Mutations in a nanobody directed at an actinomycete HD domain-containing protein

Target, an HD domain-containing protein from Actinomycetes (possibly a single domain of it): MAKQAATLTDVLGHDADLVTASAWLHDIGYSPALAETGFHPLDGARYLRRVERADERLCSLVAHHSGAMVEAEERGMLDELTGEFPLPDPELLSALTYSDMTTGPDGTHLPVERRLSEILERYAPGDLVHRAVTRSRPDLVKAVRSVEARESALRRPAGRTTRSADVGRGRSL

Starting nanobody, numbered sequentially like the target: QVQLQESGGGLVQPGGSLRLSCAASGTLENIQYLGWYRQAPGKERELVASISSGGSTYYAESVEGRFTISRDNVKNTLYLQMNSLKPEDTAMYYCRDYGSNSWGQGTQVTVSS

Co-folded model of the target and the binder:
Amino acid sequence: MAKQAATLTDVLGHDADLVTASAWLHDIGYSPALAETGFHPLDGARYLRRVERADERLCSLVAHHSGAMVEAEERGMLDELTGEFPLPDPELLSALTYSDMTTGPDGTHLPVERRLSEILERYAPGDLVHRAVTRSRPDLVKAVRSVEARESALRRPAGRTTRSADVGRGRSL
Amino acid sequence: QVQLQESGGGLVQPGGSLRLSCAASGTLENIQYLGWYRQAPGKERELVASISSGGSTYYAESVEGRFTISRDNVKNTLYLQMNSLKPEDTAMYYCRDYGSNSWGQGTQVTVSS
Repeated sequence: MAKQAATLTDVLGHDADLVTASAWLHDIGYSPALAETGFHPLDGARYLRRVERADERLCSLVAHHSGAMVEAEERGMLDELTGEFPLPDPELLSALTYSDMTTGPDGTHLPVERRLSEILERYAPGDLVHRAVTRSRPDLVKAVRSVEARESALRRPAGRTTRSADVGRGRSL
Repeated sequence: QVQLQESGGGLVQPGGSLRLSCAASGTLENIQYLGWYRQAPGKERELVASISSGGSTYYAESVEGRFTISRDNVKNTLYLQMNSLKPEDTAMYYCRDYGSNSWGQGTQVTVSS
């Protein structure tokens, strides 16, 4: 997943290092030494803030990674999460989501649909995580697609301008 | 700096309907999550419904099947359609933008016979 975040340097500019770090650190809250609530985005972000005194933007990316707000709603922890960690810049959060949702457990690249299926297979349909991932699917797919579209636009062959910063031409968008 | 303004509250009989609106203004880049909260007299503010920019919705159990949250991303307006209203739905209703942690001033809904 960090490899996917690192390949987005052209999309992220100077924030690529921040997203790469968050990709490496987003699951540290699963560590038994760090686990306080059992909600790993919050536990990891608290550790980074309190012990490592990490950049607040990094902490917020870890706190909110990959649909964390929806899982927090299912856990009854939404106000705790959002009261402690602001939502990060949506472009940075989308890049982190892309990295997480296109990397399989063995580190290989997967399409987002395969990645979501892999996650959902680990949990029974009534399980809290299964419900949260199911509810998050539209947001997760949207985030991945937005990054894919930006990458595709940067590699577009000469002769068409929909420019990465653009785009007029009488289209309604 | 997102500013939120609710409207559409009022007095309604049990079984009636109301539609709340929340207009967002100010710095509107990437409003990702919006929610409706309510606060009845003497109670804590509680989440009623939320909606993401991707259309993921959540409803409190007490309102599921009766209330519908929706959003218009072009107008940056959040809606709450409230049907089959009950006296226990009486509260001040607030709109929240989670990204800026902004709240509106609220609109009163009163359900009484």

All structures and binding outcomes below are computed predictions, not measurements.

Round 1. Y33R replaces a CDR1 tyrosine that rests against target M69. Predicted affinity is lower, and the starting design remains the running best. The mutant cannot be placed on the target with confidence, but a flexible, charged side chain is plausibly a poor substitute for an aromatic ring beside methionine.

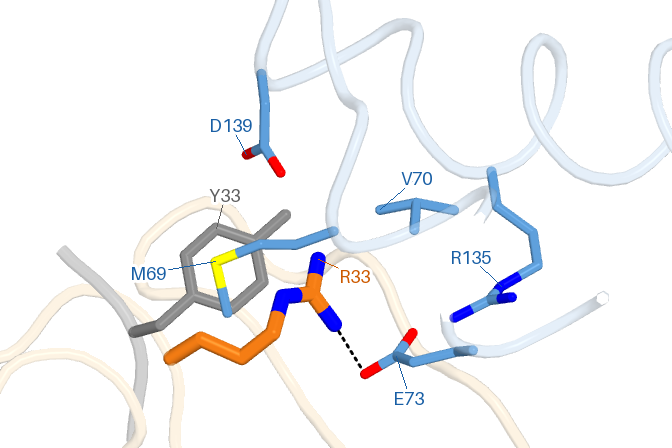
Y33R near target M69, E73 and R135, with the old side chain in gray, the new one in orange and target residues in blue. In every panel, a dashed line is a polar contact in that particular model; the text counts only contacts that most of the models share.

Round 2. I31F in CDR1 is combined with Y58K in CDR2. I31 has no consistent target contact, whereas Y58 lies against target E73 and R135. Predicted binding is improved, and both mutations are carried forward. In a shifted pose, F31 meets target L87, L93, T97, D139 and A143, while K58 touches E73. Binder E29 replaces Q32 against target P90, N30 reaches K142, Y33 gains a hydrogen bond to R135, and Y98 leaves M69. Covering a largely nonpolar patch with phenylalanine is a likely benefit, although neither mutation is tested alone.

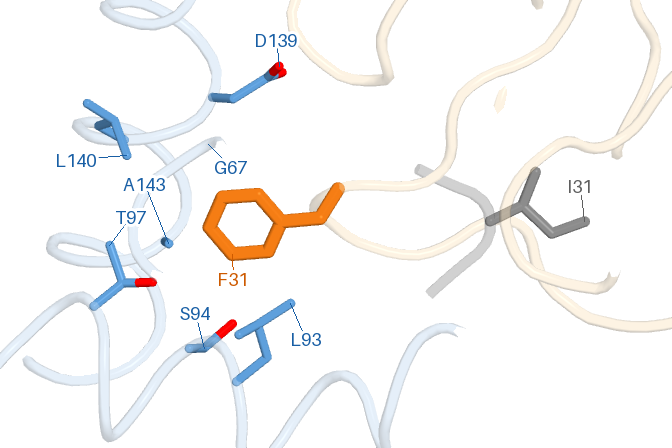
I31F among target L93, T97, D139 and A143, with the old binder superimposed on the new pose.

Round 3. Y33W enlarges a ring that now contacts target M69, V70 and E73, with hydrogen bonds to E73 and R135. The mutation is predicted to be severely damaging and is discarded. No reliable pose emerges. Tryptophan lacks the hydroxyl and may be too bulky for this site, suggesting that aromatic character alone is insufficient.

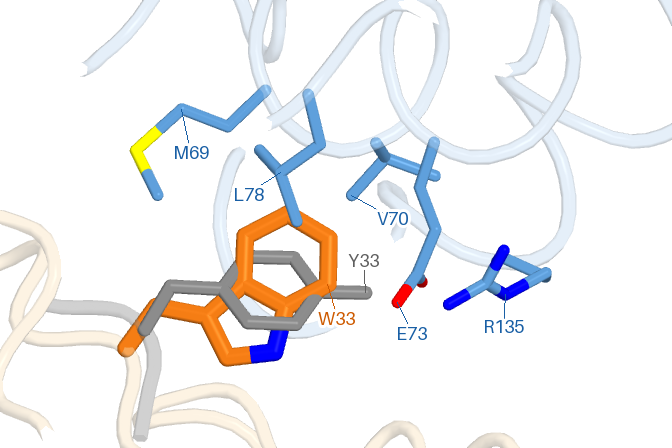
Y33W beside target M69, V70, E73 and R135.

Round 4. G99D alters a CDR3 glycine whose backbone forms a hydrogen bond with that of target L87. Predicted affinity is far lower, so glycine stays. The mutant's placement is uncertain. Adding a charged side chain near leucine could obstruct the close approach of the backbones or disfavor a loop shape that glycine allows.

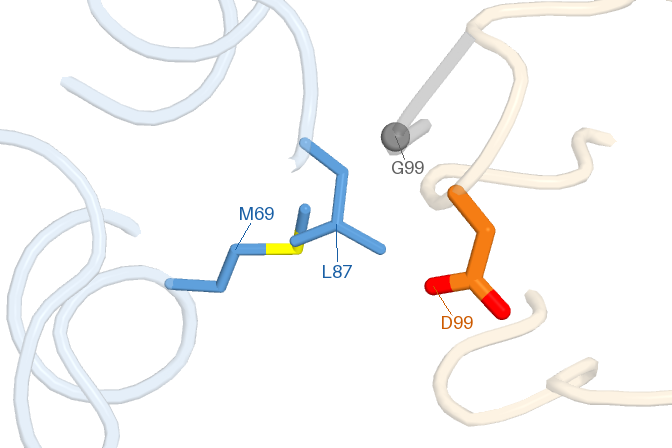
G99D with target M69 and L87.

Round 5. Y98F removes the hydroxyl from a CDR3 ring lying against target L78 and T82. This is predicted to be advantageous, and F98 joins the running best. Both contacts persist. Binder R96 gains a hydrogen bond to target T82, while N30 loses contact with K142, and F31 with T97 and D139. The contacts do not clearly explain the gain, but phenylalanine may avoid the cost of burying a hydroxyl in nonpolar surroundings.

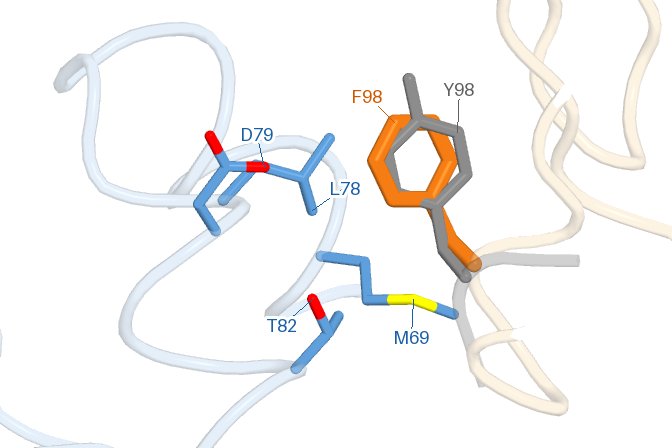
Y98F next to target M69, L78 and T82.

Round 6. R96H replaces a CDR3 arginine that forms a salt bridge with target D79 and a hydrogen bond with T82. Predicted binding is essentially unchanged, and the running best keeps arginine. H96 makes no consistent contact, while binder Y33 gains one with target L78. Arginine's polar interactions may barely repay the cost of displacing water, or the new packing may compensate for their loss.

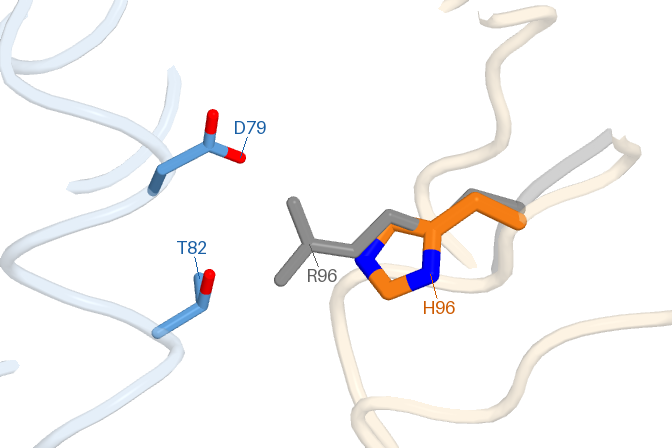
R96H with target D79 and T82.

Round 7. F98I exchanges the ring against target L78 and T82 for a branched aliphatic side chain. Predicted binding is sharply reduced, and F98 is retained. I98 touches only L78. Hydrogen bonds from binder Y37, S53 and S56 to target D79, D139 and R135, respectively, disappear, and binder K58 approaches the like-charged R135. These scattered effects suggest that the ring helps seat the whole nanobody.

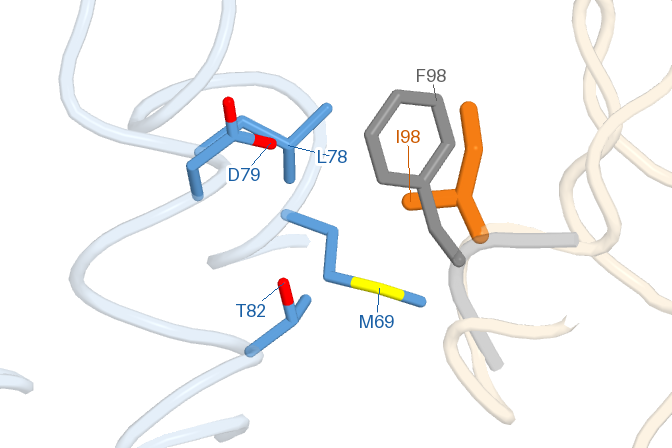
F98I beside target L78, D79 and T82.

Round 8. G54F and F98Y are introduced together. G54 in CDR2 forms a backbone hydrogen bond to target D139, and F98 contacts L78 and T82. The pair is predicted to be very damaging, and neither is kept. No dependable pose is obtained. F98Y reverses the favorable mutation of round 5 and probably contributes, so the effect of G54F itself is unresolved.

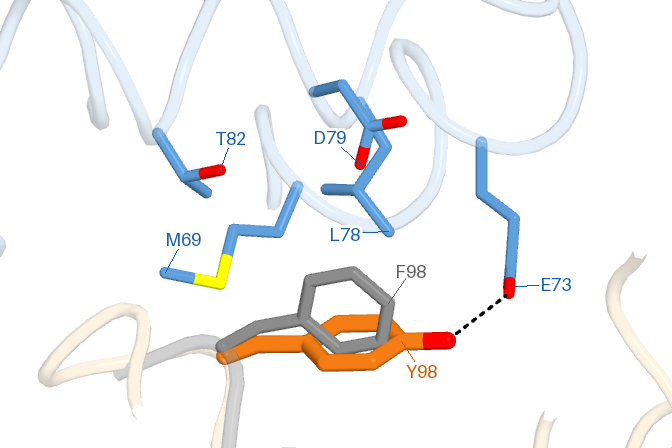
F98Y near target M69, E73, L78 and T82.

Round 9. K58E reverses the charge of a residue that, in the running best, touches target E73, E74 and R135 and forms a salt bridge with E74. Predicted affinity is much lower, and lysine stays. Although the new contacts cannot be assigned confidently, glutamate would presumably trade the salt bridge for repulsion from two acidic neighbors, which R135 appears unable to offset.

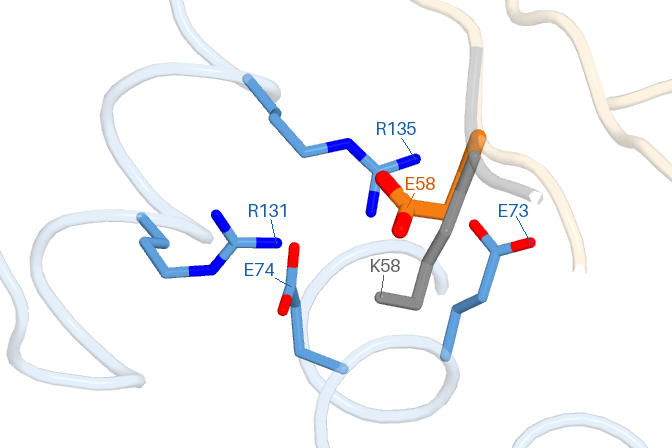
K58E among target E73, E74, R131 and R135.

Round 10. F98L puts leucine in place of the phenylalanine contacting target L78 and T82. Predicted binding is greatly reduced, leaving the running best as it is. The mutant has no trustworthy pose. Together with F98I, this suggests that hydrophobicity is not enough and that the ring's reach and flat face matter.

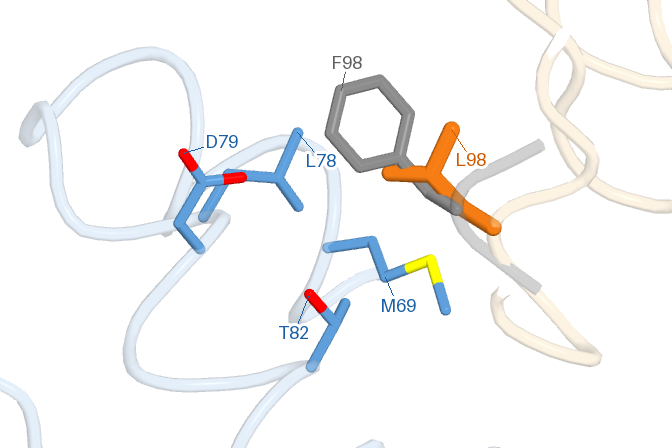
F98L with target M69, L78 and T82.

Round 11. Y33R is tested again, now in a design where Y33 rests on target M69 and V70 and forms a hydrogen bond to E73. It is predicted to be strongly damaging and is dropped. Once more the pose is uncertain. Arginine could in principle pair with E73, but it probably sacrifices ring packing and brings positive charge near target R135.

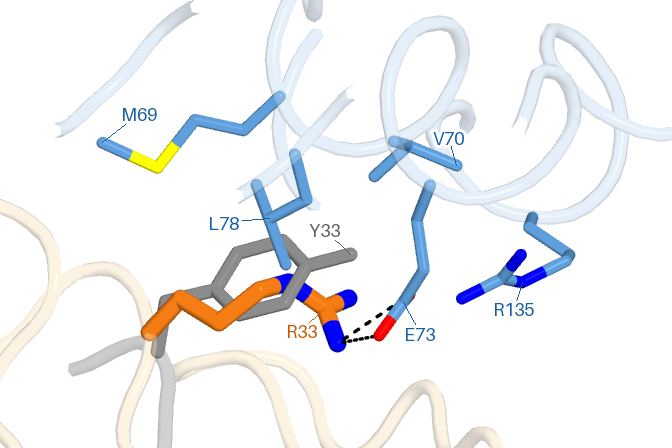
Y33R beside target M69, V70, E73 and R135.

Round 12. S52W enlarges a CDR2 serine that only grazes target V70, R135 and D139. Predicted affinity is markedly lower, so serine is kept. W52 contacts target M69, V70 and D139 and forms a hydrogen bond to D139, while binder Y33 adds contacts with E73 and L78. These gains do not explain the loss, though fitting so large a ring may impose strain.

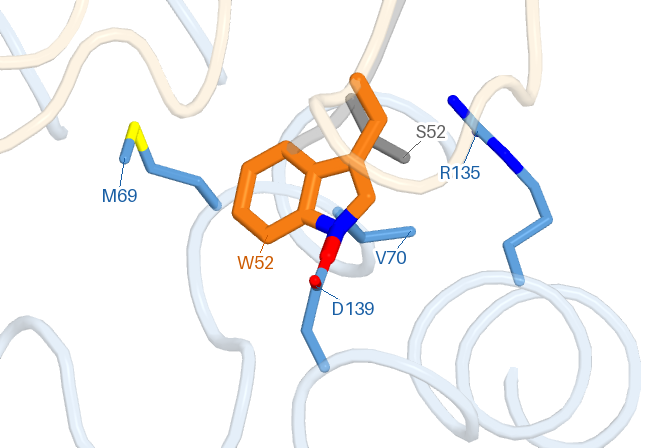
S52W among target M69, V70, R135 and D139.

Round 13. S56Y replaces a CDR2 serine that lies against target R135 and forms a hydrogen bond with it. The mutation is predicted to be highly damaging and is not adopted. Y56 still touches R135 but lacks the bond, while binder N30, F31 and Y33 gain contacts with target K142, L87 and E73, respectively. A small polar residue may simply fit better beside this arginine.

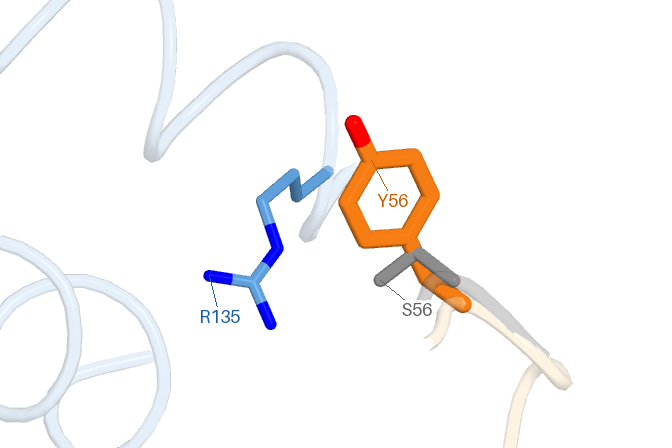
S56Y next to target R135.

Round 14. N30Y in CDR1 accompanies T57Q in CDR2. N30 contacts target L87, and T57 only brushes R135. Predicted binding is reduced, and both mutations are set aside. Neither new residue engages the target consistently, although binder Y33 gains contact with E73. Losing peripheral contacts may account for the decline, but the two effects cannot be separated.

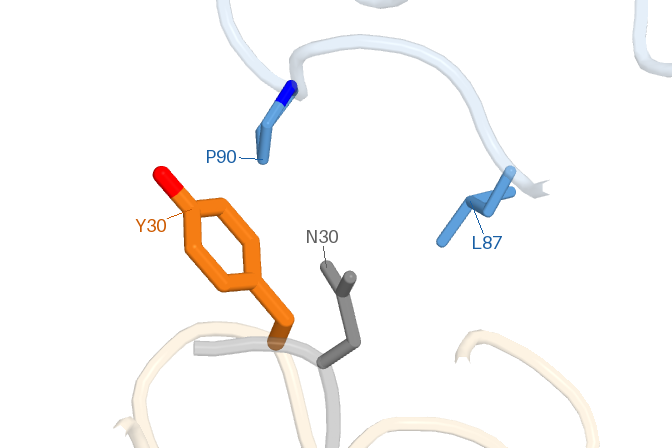
N30Y near target L87 and P90.

Round 15. G54Q adds a side chain to the glycine whose backbone bonds to target D139. Predicted affinity is higher, and the mutant becomes the running best. Q54 preserves that bond and lies against target P138, D139 and K142. Binder F31 gains contact with L87, and Y33 with E73 and L78. Binder S56 loses a hydrogen bond to R135, though the resulting design is still modelled with one to that residue's backbone. Glutamine probably helps by extending the interface with a polar group compatible with its charged neighbors.

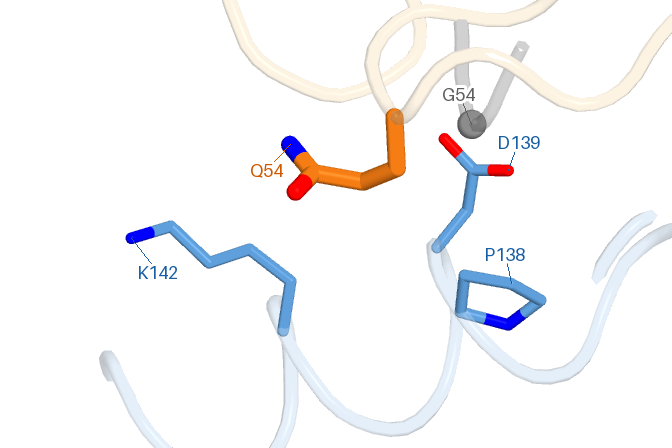
G54Q beside target P138, D139 and K142.

The best design overall carries I31F, G54Q, Y58K and Y98F. Its interface is modelled with confidence, and its predicted binding is greatly improved over the start.

Final nanobody: QVQLQESGGGLVQPGGSLRLSCAASGTLENFQYLGWYRQAPGKERELVASISSQGSTKYAESVEGRFTISRDNVKNTLYLQMNSLKPEDTAMYYCRDFGSNSWGQGTQVTVSS

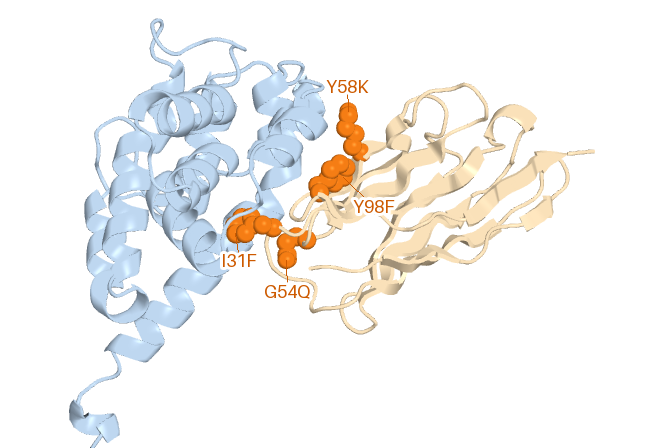
The final complex, with the target in pale blue, the binder in pale orange and side chains that differ from the start as orange spheres.

Against this target, the predictions favor specific aromatic residues surrounded by polar contacts. Binder position 33 prefers tyrosine, which combines packing on target M69 and V70 with hydrogen bonds to E73 and R135. Position 98 prefers phenylalanine against L78 and T82. Phenylalanine at 31, on the patch around L93, and lysine at 58, beside E73 and E74, are favored as a pair. Near target R135 and D139, the preference is for small serines at 52 and 56 and glutamine at 54, while glycine suits the backbone contact at 99. The salt bridge from position 96 appears dispensable.

The predictions argue against arginine or tryptophan at 33, leucine or isoleucine at 98, acidic residues at 58 or 99, and large aromatics at 52 or 56, even where these add contacts.